# Side-chain requirements of a nanobody directed at a BsuPI domain protein

The starting design was a nanobody (VHH) that could not be placed with confidence on its target, the intracellular proteinase inhibitor BsuPI domain-containing protein. All structures and binding outcomes described here were computed, with no affinity measurements behind them.

Target sequence: MALVGTLDLLTNPDRVSFAFTVENDGDEPVTLSFRDARTADFVVLDGEDERWRWSDEKVFAQMLRSTELVPGDAVTYDGEWSEPEPGTYTAVAILEAEELDCEARAAFSV

Starting design: EVQLVESGGGLVQPGRSLTLSCAASGFTSPIRLAGWYRQAPGKQRELVAAILLKFIYYADSVKGRFTISRDNAKNSIYLQMNSLRPEDTALYYCAARSSGSSGNFDYWGQGTQVTVSS

Here is the predicted structure of the unmutated complex.
């Protein structure tokens, strides 16, 4: 009963693309439940300082949503950071499901 | 042993087309990120095109002229290069990553030369 997160990035001078894959690596089905349309979030850290967050300028409808992952299944969430400031950062992808935690991190430079 | 082998390079006149192929072998996990880099003499290596899941990236200098694609059944990655210009002259490298956790490519080919001249 464990979710495994993987964060893949595609970096270039004018944007960073994020792909966050959440896989059920356990033996039983898992239900991902969400209070609103925000299913995942992406954060860019400069050291310990939050430089950018994907959700900051978004509005999320209040609605219950759920998705079931059987063993071996995965779901992928995506986001994009446009016009990044050059530098070396840590990306953090966060699953916003209720009662279940999953995150992944990756270092990158732009 | 993981191998990426490029082919399809050559000498062509401006305005012509080439298709580069990259045959991948030895991977035990599916390729998640694939891309084409190029390096011209005296310049830094640059990312030309990449494909990550649904995301496709093209460098501004090649948008509208180059198309990246992949064939998972053949474990191959392609770069269709149309309307070639002298500035496209470079050694072209295939790159891939099969496991997650970073934004960097894990494997590189030896490269195939593309020369565009009158």
């Amino acid at each position: 009963m464990a979710l495994v997160g993987t964060l893949d990035l595609l970096t270039n001078p004018d944007r960073v693309s994020f792909a966050f894959t959440v896989e059920n690596d356990g033996d039983e089905p898992v239900t991902l439940s969400f209070r609103d349309a925000r299913t995942a979030d992406f954060v860019v850290l400069d050291g310990e300082d939050e430089r950018w967050r994907w959700s900051d300028e978004k509005v999320f409808a209040q609605m219950l949503r759920s998705t079931e992952l059987v063993p071996g299944d995965a779901v992928t969430y995506d986001g994009e950071w446009s016009e990044p400031e050059p530098g070396t950062y840590t990306a953090v992808a966060i699953l916003e499901a209720e009662e279940l935690d999953c995150e992944a991190r990756a270092a990158f430079s732009v | 042993e993981v191998q990426l082998v490029e082919s399809g390079g050559g000498l062509v006149q401006p305005g012509r087309s080439l298709t580069l192929s990259c045959a991948a072998s030895g991977f035990t996990s599916p390729i998640r990120l694939a891309g084409w880099y190029r390096q011209a003499p005296g310049k830094q290596r640059e990312l030309v095109a990449a494909i990550l899941l649904k995301f496709i990236y093209y460098a501004d200098s090649v948008k509208g002229r180059f198309t990246i694609s992949r064939d998972n059944a053949k474990n191959s990655i392609y770069l269709q290069m149309n309307s070639l210009r002298p500035e496209d002259t470079a050694l072209y490298y295939c790159a891939a990553r099969s496991s997650g956790s970073s934004g960097n490519f894990d494997y590189w080919g030896q490269g195939t030369q593309v020369t565009v001249s009158s």

Residues are numbered sequentially along each chain, not by an antibody convention. Each step mutated the binder, starting from the running best.

## 1. Ala50→Thr

Ala50 in CDR2, which had no assignable contacts, became threonine. In silico, the mutation lowered affinity for the target, and the starting design was kept. The variant also lacked a reliable pose, leaving the loss unexplained.

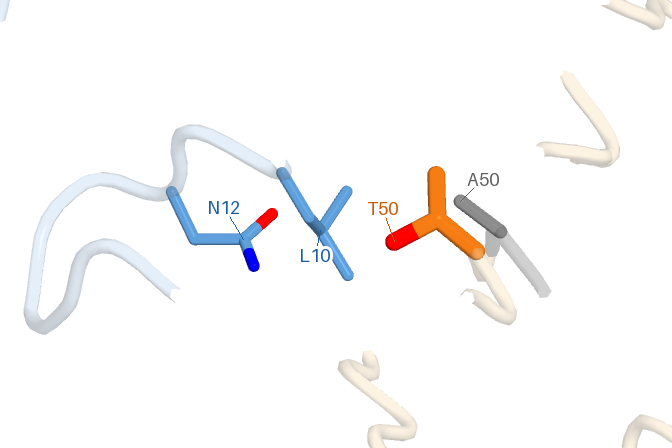
Ala50→Thr near target Leu10 and Asn12, with the old side chain in gray, the new one in orange and target residues in blue. Here and below, any dashes link polar atoms that lie close in one sampled model; a bond that most other predictions lack is treated as absent in the text.

## 2. Lys54→Glu

Lys54 in CDR2, likewise without defined contacts, became glutamate. With this charge reversal in place, the binder was predicted to outbind the running best by a wide margin, and replaced it. The nanobody now settled against the target's strands. Glu54 itself only grazed target Thr76, so its contacts did not explain so large a gain.

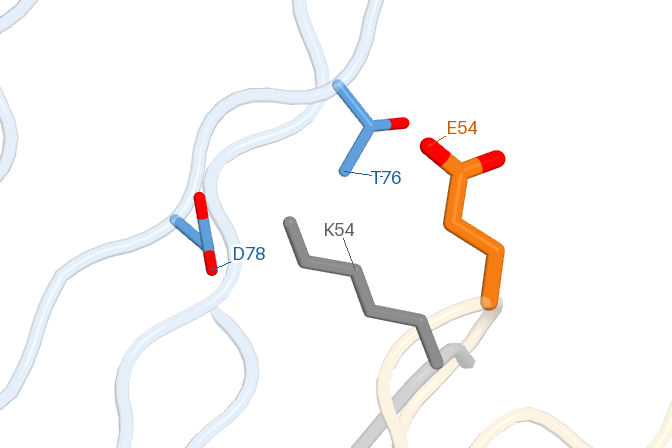
Lys54→Glu beside target Thr76 and Asp78.

## 3. Leu33→Ala, Leu53→Glu and Tyr58→His

Leu33 in CDR1 had rested on target Leu10. In CDR2, Leu53 had brushed target Asp8, Ala19, Thr21 and Thr76, and Tyr58 had grazed target Arg15. The combination was computed to be highly unfavorable for binding and was discarded. No dependable pose remained. Reduced hydrophobic packing and a carboxylate near target Asp8 were plausible causes, but could not be separated.

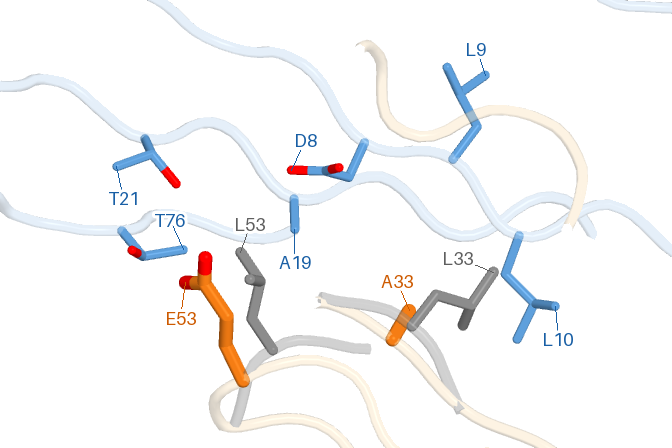
Leu53→Glu and Leu33→Ala, laid onto the earlier pose, with target Asp8, Leu10 and Thr21.

## 4. Leu33→Asn, Leu52→Glu and Tyr57→Phe

Leu33 had lain against target Leu10, while in CDR2 Leu52 had covered target Asp8, Ser17 and Ala19, and Tyr57 target Leu10 and Arg15. On evaluation, this binder was predicted to bind far more weakly than the running best. It could no longer be placed reliably, perhaps because two packing leucines had become polar, one of them acidic beside target Asp8.

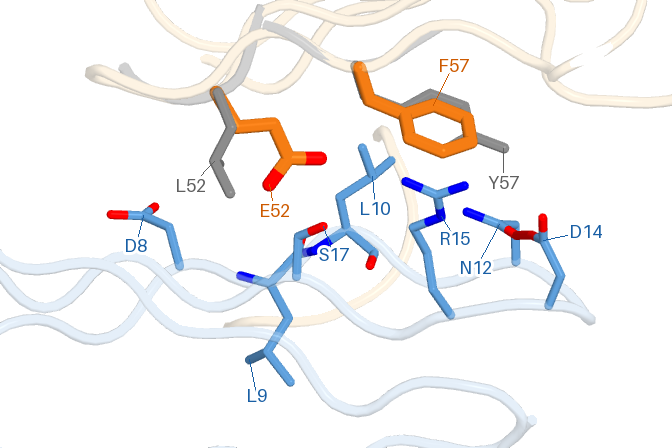
Leu52→Glu and Tyr57→Phe, laid onto the earlier pose, with target Asp8, Leu10 and Arg15.

## 5. Arg97→His

Arg97 in CDR3 had formed a salt bridge with target Asp8 and a hydrogen bond to the backbone of target Leu9. When histidine was introduced, the modelled complex was weaker, and arginine was retained. His97 scarcely reached Asp8, suggesting that a shorter, mostly neutral side chain could not sustain the ion pair.

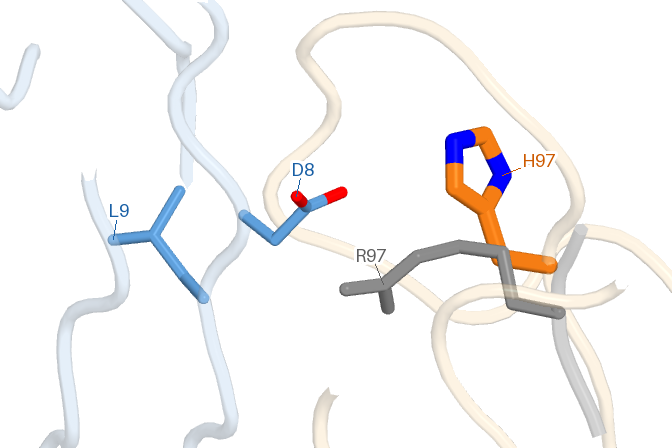
Arg97→His beside target Asp8 and Leu9.

## 6. Leu53→Gly

Leu53, in light contact with target Asp8, Ala19, Thr21 and Thr76, became glycine. In silico, affinity fell sharply, and the mutation was dropped. The pose became uncertain. Such faint contacts hardly accounted for the loss, although glycine may have loosened CDR2 by freeing its backbone.

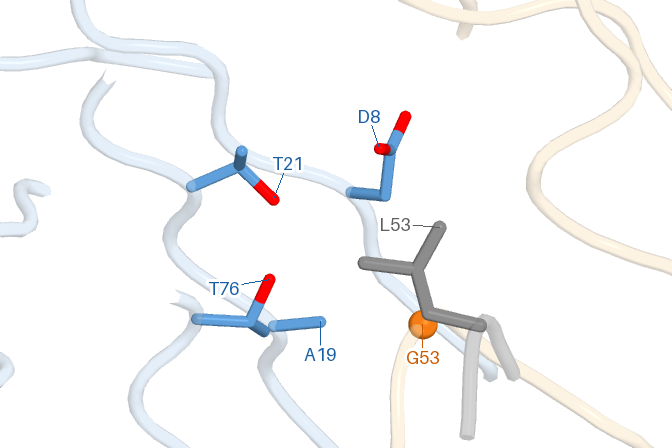
Leu53→Gly near target Asp8, Ala19, Thr21 and Thr76.

## 7. Tyr57→Asn

Tyr57 had leaned on target Leu10 and Arg15. With asparagine in its place, the binder was predicted to underperform the running best. Asn57 still met Leu10 and hydrogen-bonded to target Ser17, while binder Tyr58 gained a backbone hydrogen bond to target Arg15. These polar additions apparently did not repay the loss of the broad aromatic surface.

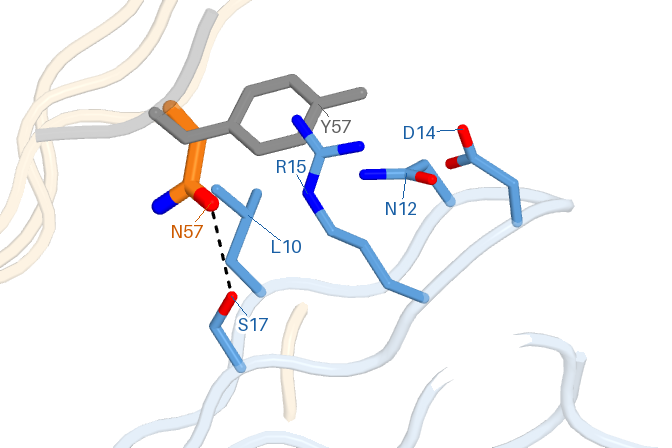
Tyr57→Asn with target Leu10, Arg15 and Ser17.

## 8. Arg32→Gln, Leu52→Ile and Arg97→Lys

Arg32 in CDR1 and Arg97 had both paired with target Asp8, with Arg97 also bonding to the backbone of target Leu9. Leu52 had covered target Asp8, Ser17 and Ala19. Together, the mutations were predicted to be strongly unfavorable and were not kept.

In a shifted pose, Lys97 preserved its salt bridge but not the backbone bond, Ile52 contacted target Asp8 and Leu10, and Gln32 found no lasting partner. Losing the charge at position 32 was a likely contributor, though it was not isolated here.

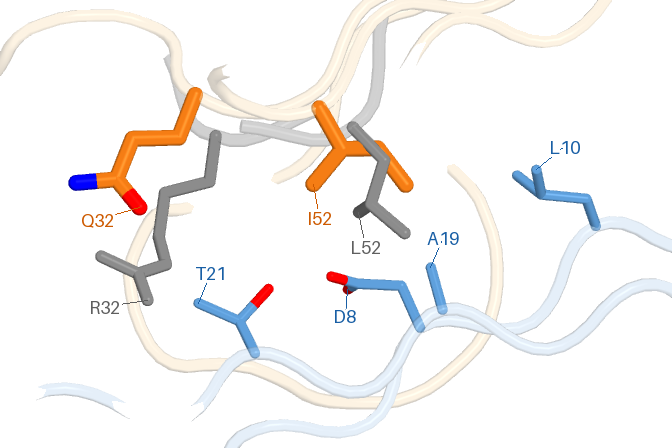
Leu52→Ile and Arg32→Gln near target Asp8 and Leu10, with the old binder laid onto the new pose.

## 9. Leu52→Ile, Phe55→His and Tyr57→Phe

All three CDR2 residues had packed against the target: Leu52 on its Asp8, Ser17 and Ala19, Phe55 on its Ala19, Thr76 and Asp78, and Tyr57 on its Leu10 and Arg15. When the mutations were introduced, the modelled complex was tighter, and the variant became the running best.

Ile52 lay on target Asp8 and Phe57 on target Leu10, while His55 met target Thr76 and hydrogen-bonded to Asp78. As the pose shifted, binder Arg32 reached target Thr6, binder Gln44 met target Pro13, and binder Tyr37 bonded to the backbone of target Thr11. Binder Arg97 lost its backbone bond. A polar partner for Asp78 may have helped, but no single mutation could be credited.

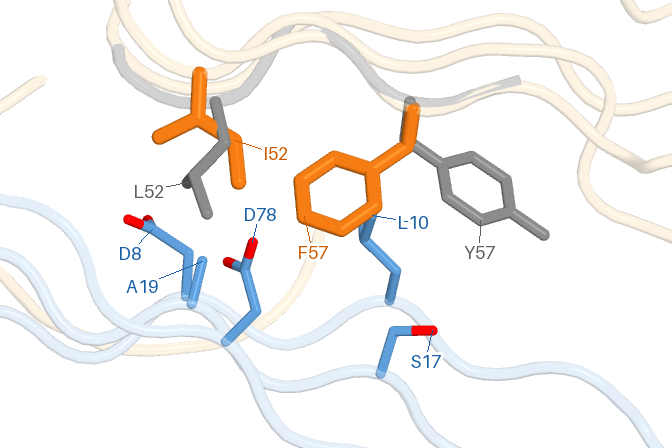
Leu52→Ile and Tyr57→Phe near target Asp8 and Leu10, with the old binder laid onto the new pose.

## 10. His55→Arg and Phe57→Tyr

His55 had touched target Thr76 and hydrogen-bonded to target Asp78, and Phe57 had rested on target Leu10. In silico, the pair raised affinity, and both were carried forward. Arg55 kept the Thr76 contact and formed a salt bridge with Asp78, while Tyr57 stayed on Leu10. Charge pairing offered the simplest explanation, although the restored hydroxyl could also have contributed.

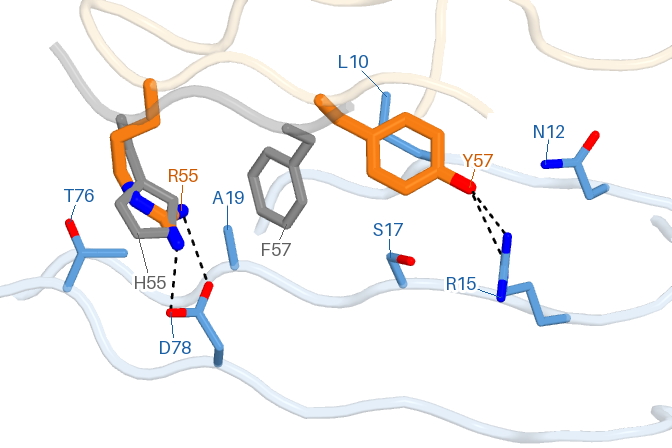
Phe57→Tyr and His55→Arg with target Leu10, Thr76 and Asp78.

## 11. Arg55→Val and Arg97→Ile

Arg55 and Arg97 had formed salt bridges with target Asp78 and Asp8, respectively. With valine and isoleucine in place, the binder was predicted to fall far short of the running best. It had no settled pose, probably because neither hydrophobic side chain could pair with an aspartate.

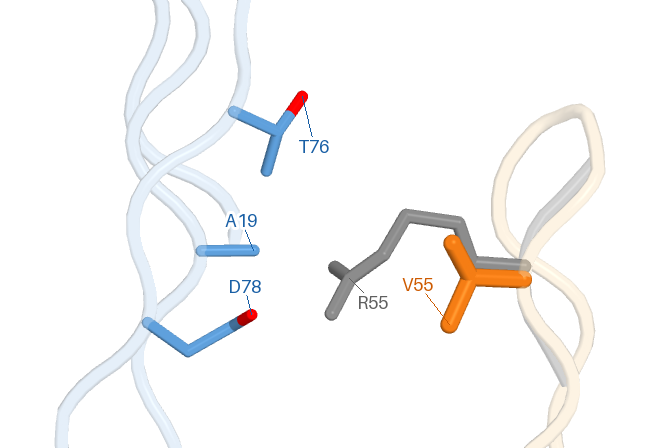
Arg55→Val, laid onto the earlier pose, with target Ala19, Thr76 and Asp78.

## 12. Arg32→His

Arg32 had lain across target Thr6 and Asp8, forming a salt bridge with the latter and a hydrogen bond to target Thr21. On evaluation, the histidine variant was predicted to bind more weakly than the running best. His32 made only a hydrogen bond to Asp8, presumably a partial substitute for arginine's charge and reach.

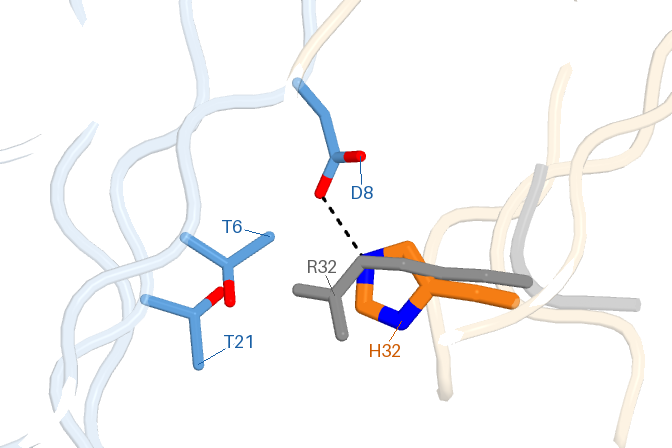
Arg32→His with target Thr6, Asp8 and Thr21.

## 13. Arg97→Asn

Arg97, still paired with target Asp8, became asparagine. The mutation was computed to be very unfavorable for binding and was rejected. Asn97 made no persistent contact, and binder Arg32 also lost its packing against Asp8. The long cation at position 97 may therefore have helped seat the other arginine as well.

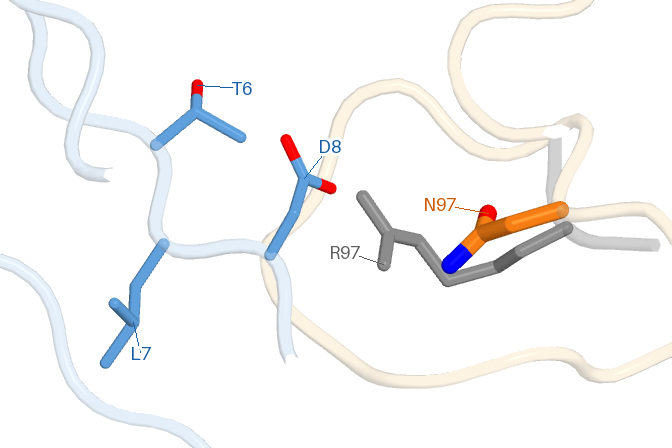
Arg97→Asn near target Thr6, Leu7 and Asp8.

## 14. Gly103→Ser

Gly103 in CDR3 had hydrogen-bonded, backbone to backbone, with target Leu7 and Leu9. When serine was introduced, the modelled complex was much weaker, so glycine stayed. The pose moved, and Ser103 bonded instead to the backbone of target Ala107. Binder Ser102 parted from target Leu7, and binder Tyr37 lost its bond to target Thr11. Close pairing with this strand seemed to require glycine's small size or conformational freedom.

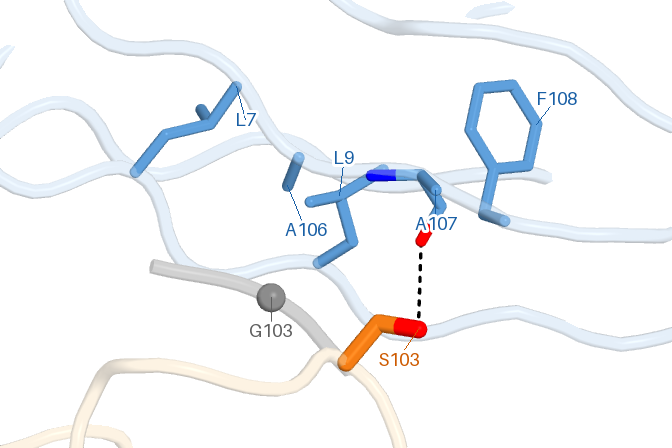
Gly103→Ser with target Leu7, Leu9 and Ala107.

## 15. Arg32→Ile

Arg32, the partner of target Thr6, Asp8 and Thr21, became isoleucine. In silico, affinity dropped steeply, and the running best stood. Ile32 held no stable contact, although binder Leu53 now packed against Thr21. Unlike histidine, isoleucine could not hydrogen-bond to Asp8, which may explain its greater cost.

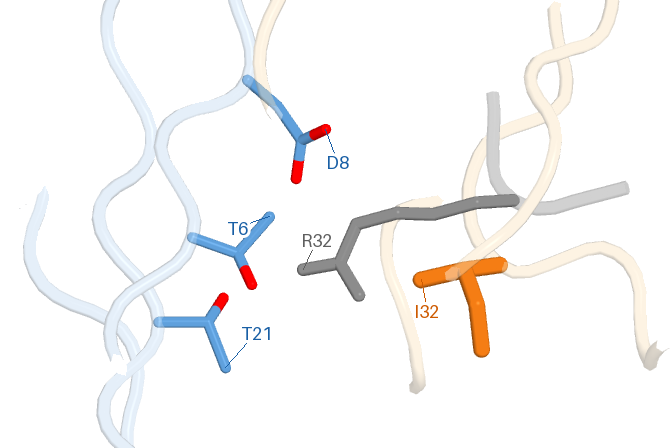
Arg32→Ile near target Thr6, Asp8 and Thr21.

## 16. Phe105→Leu

Phe105 in CDR3 had pressed against target Leu10. With leucine in place, the binder was expected to underperform the running best. Leu105 did not consistently reach the target, suggesting that hydrophobicity was insufficient without the size of the ring.

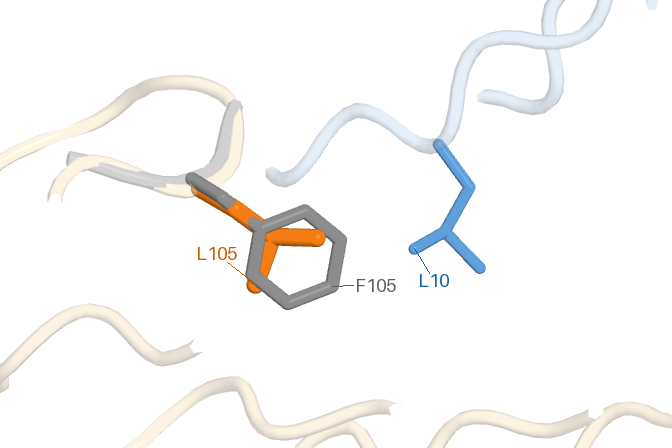
Phe105→Leu beside target Leu10.

## 17. Asn104→Trp

Asn104 in CDR3 had rested on target Leu9 and hydrogen-bonded to target Thr11. Tryptophan was predicted to be severely unfavorable for binding and was not adopted. The binder lost its defined placement, probably because the bulky indole crowded the strand and could not reproduce the amide's bond.

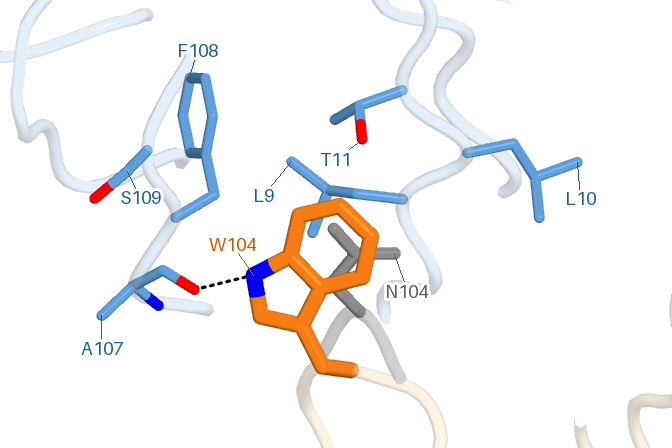
Asn104→Trp near target Leu9 and Thr11.

## 18. Arg32→Glu and Tyr57→Trp

Arg32 had engaged target Thr6, Asp8 and Thr21, and Tyr57 had covered target Leu10. On evaluation, the double mutant was predicted to bind far more weakly than the running best. Glu32 placed a negative charge near Asp8, while Trp57 left Leu10 and merely skimmed target Asn12 and Ser17. Repulsion and lost packing could both have contributed.

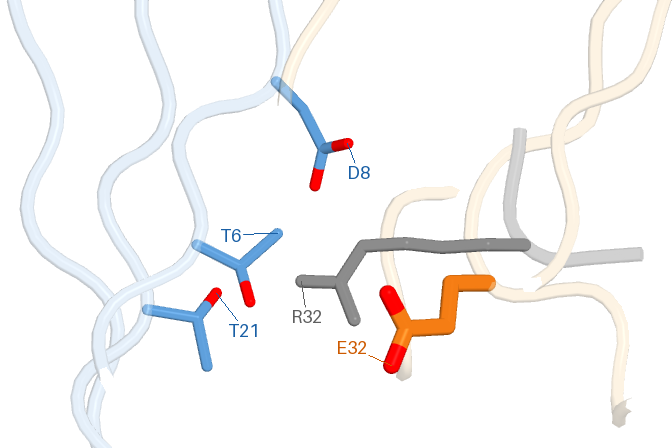
Arg32→Glu near target Thr6, Asp8 and Thr21.

## The resulting design and the target's preferences

The best design overall came from step 10. It carried Leu52→Ile, Lys54→Glu and Phe55→Arg and was predicted to bind far better than the starting design, although its interface was modelled with only moderate confidence.

Final design: EVQLVESGGGLVQPGRSLTLSCAASGFTSPIRLAGWYRQAPGKQRELVAAIILERIYYADSVKGRFTISRDNAKNSIYLQMNSLRPEDTALYYCAARSSGSSGNFDYWGQGTQVTVSS

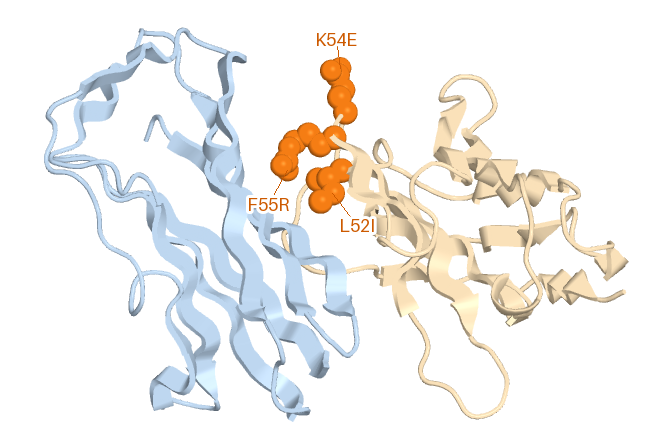
The final complex, with the target in pale blue, the binder in pale orange and side chains that differ from the start as orange spheres.

The predictions favored long, positive side chains opposite the target's aspartates: binder Arg32 and Arg97 at Asp8, and binder Arg55 at Asp78, the last supported only by combined mutations. They also favored hydrophobic cover for target Leu10, supplied by binder Leu47, Ala50, Ile52, Tyr57 and Phe105, with tyrosine or phenylalanine at 57 and phenylalanine over leucine at 105.

Along the target strand from Leu7 to Thr11, the models favored compact, hydrogen-bonding binder residues, namely Ser102, Gly103 and Asn104. Framework Tyr37, Leu47 and Gln44 extended the interface to target Thr11, Asn12 and Pro13. Binder Leu53 and Glu54 were strongly preferred to glycine and lysine, respectively, despite their marginal contacts.

The predictions argued against short, hydrophobic or acidic replacements for binder Arg32 and Arg97, smaller substitutes for the rings on target Leu10, and added bulk at binder positions 103 and 104.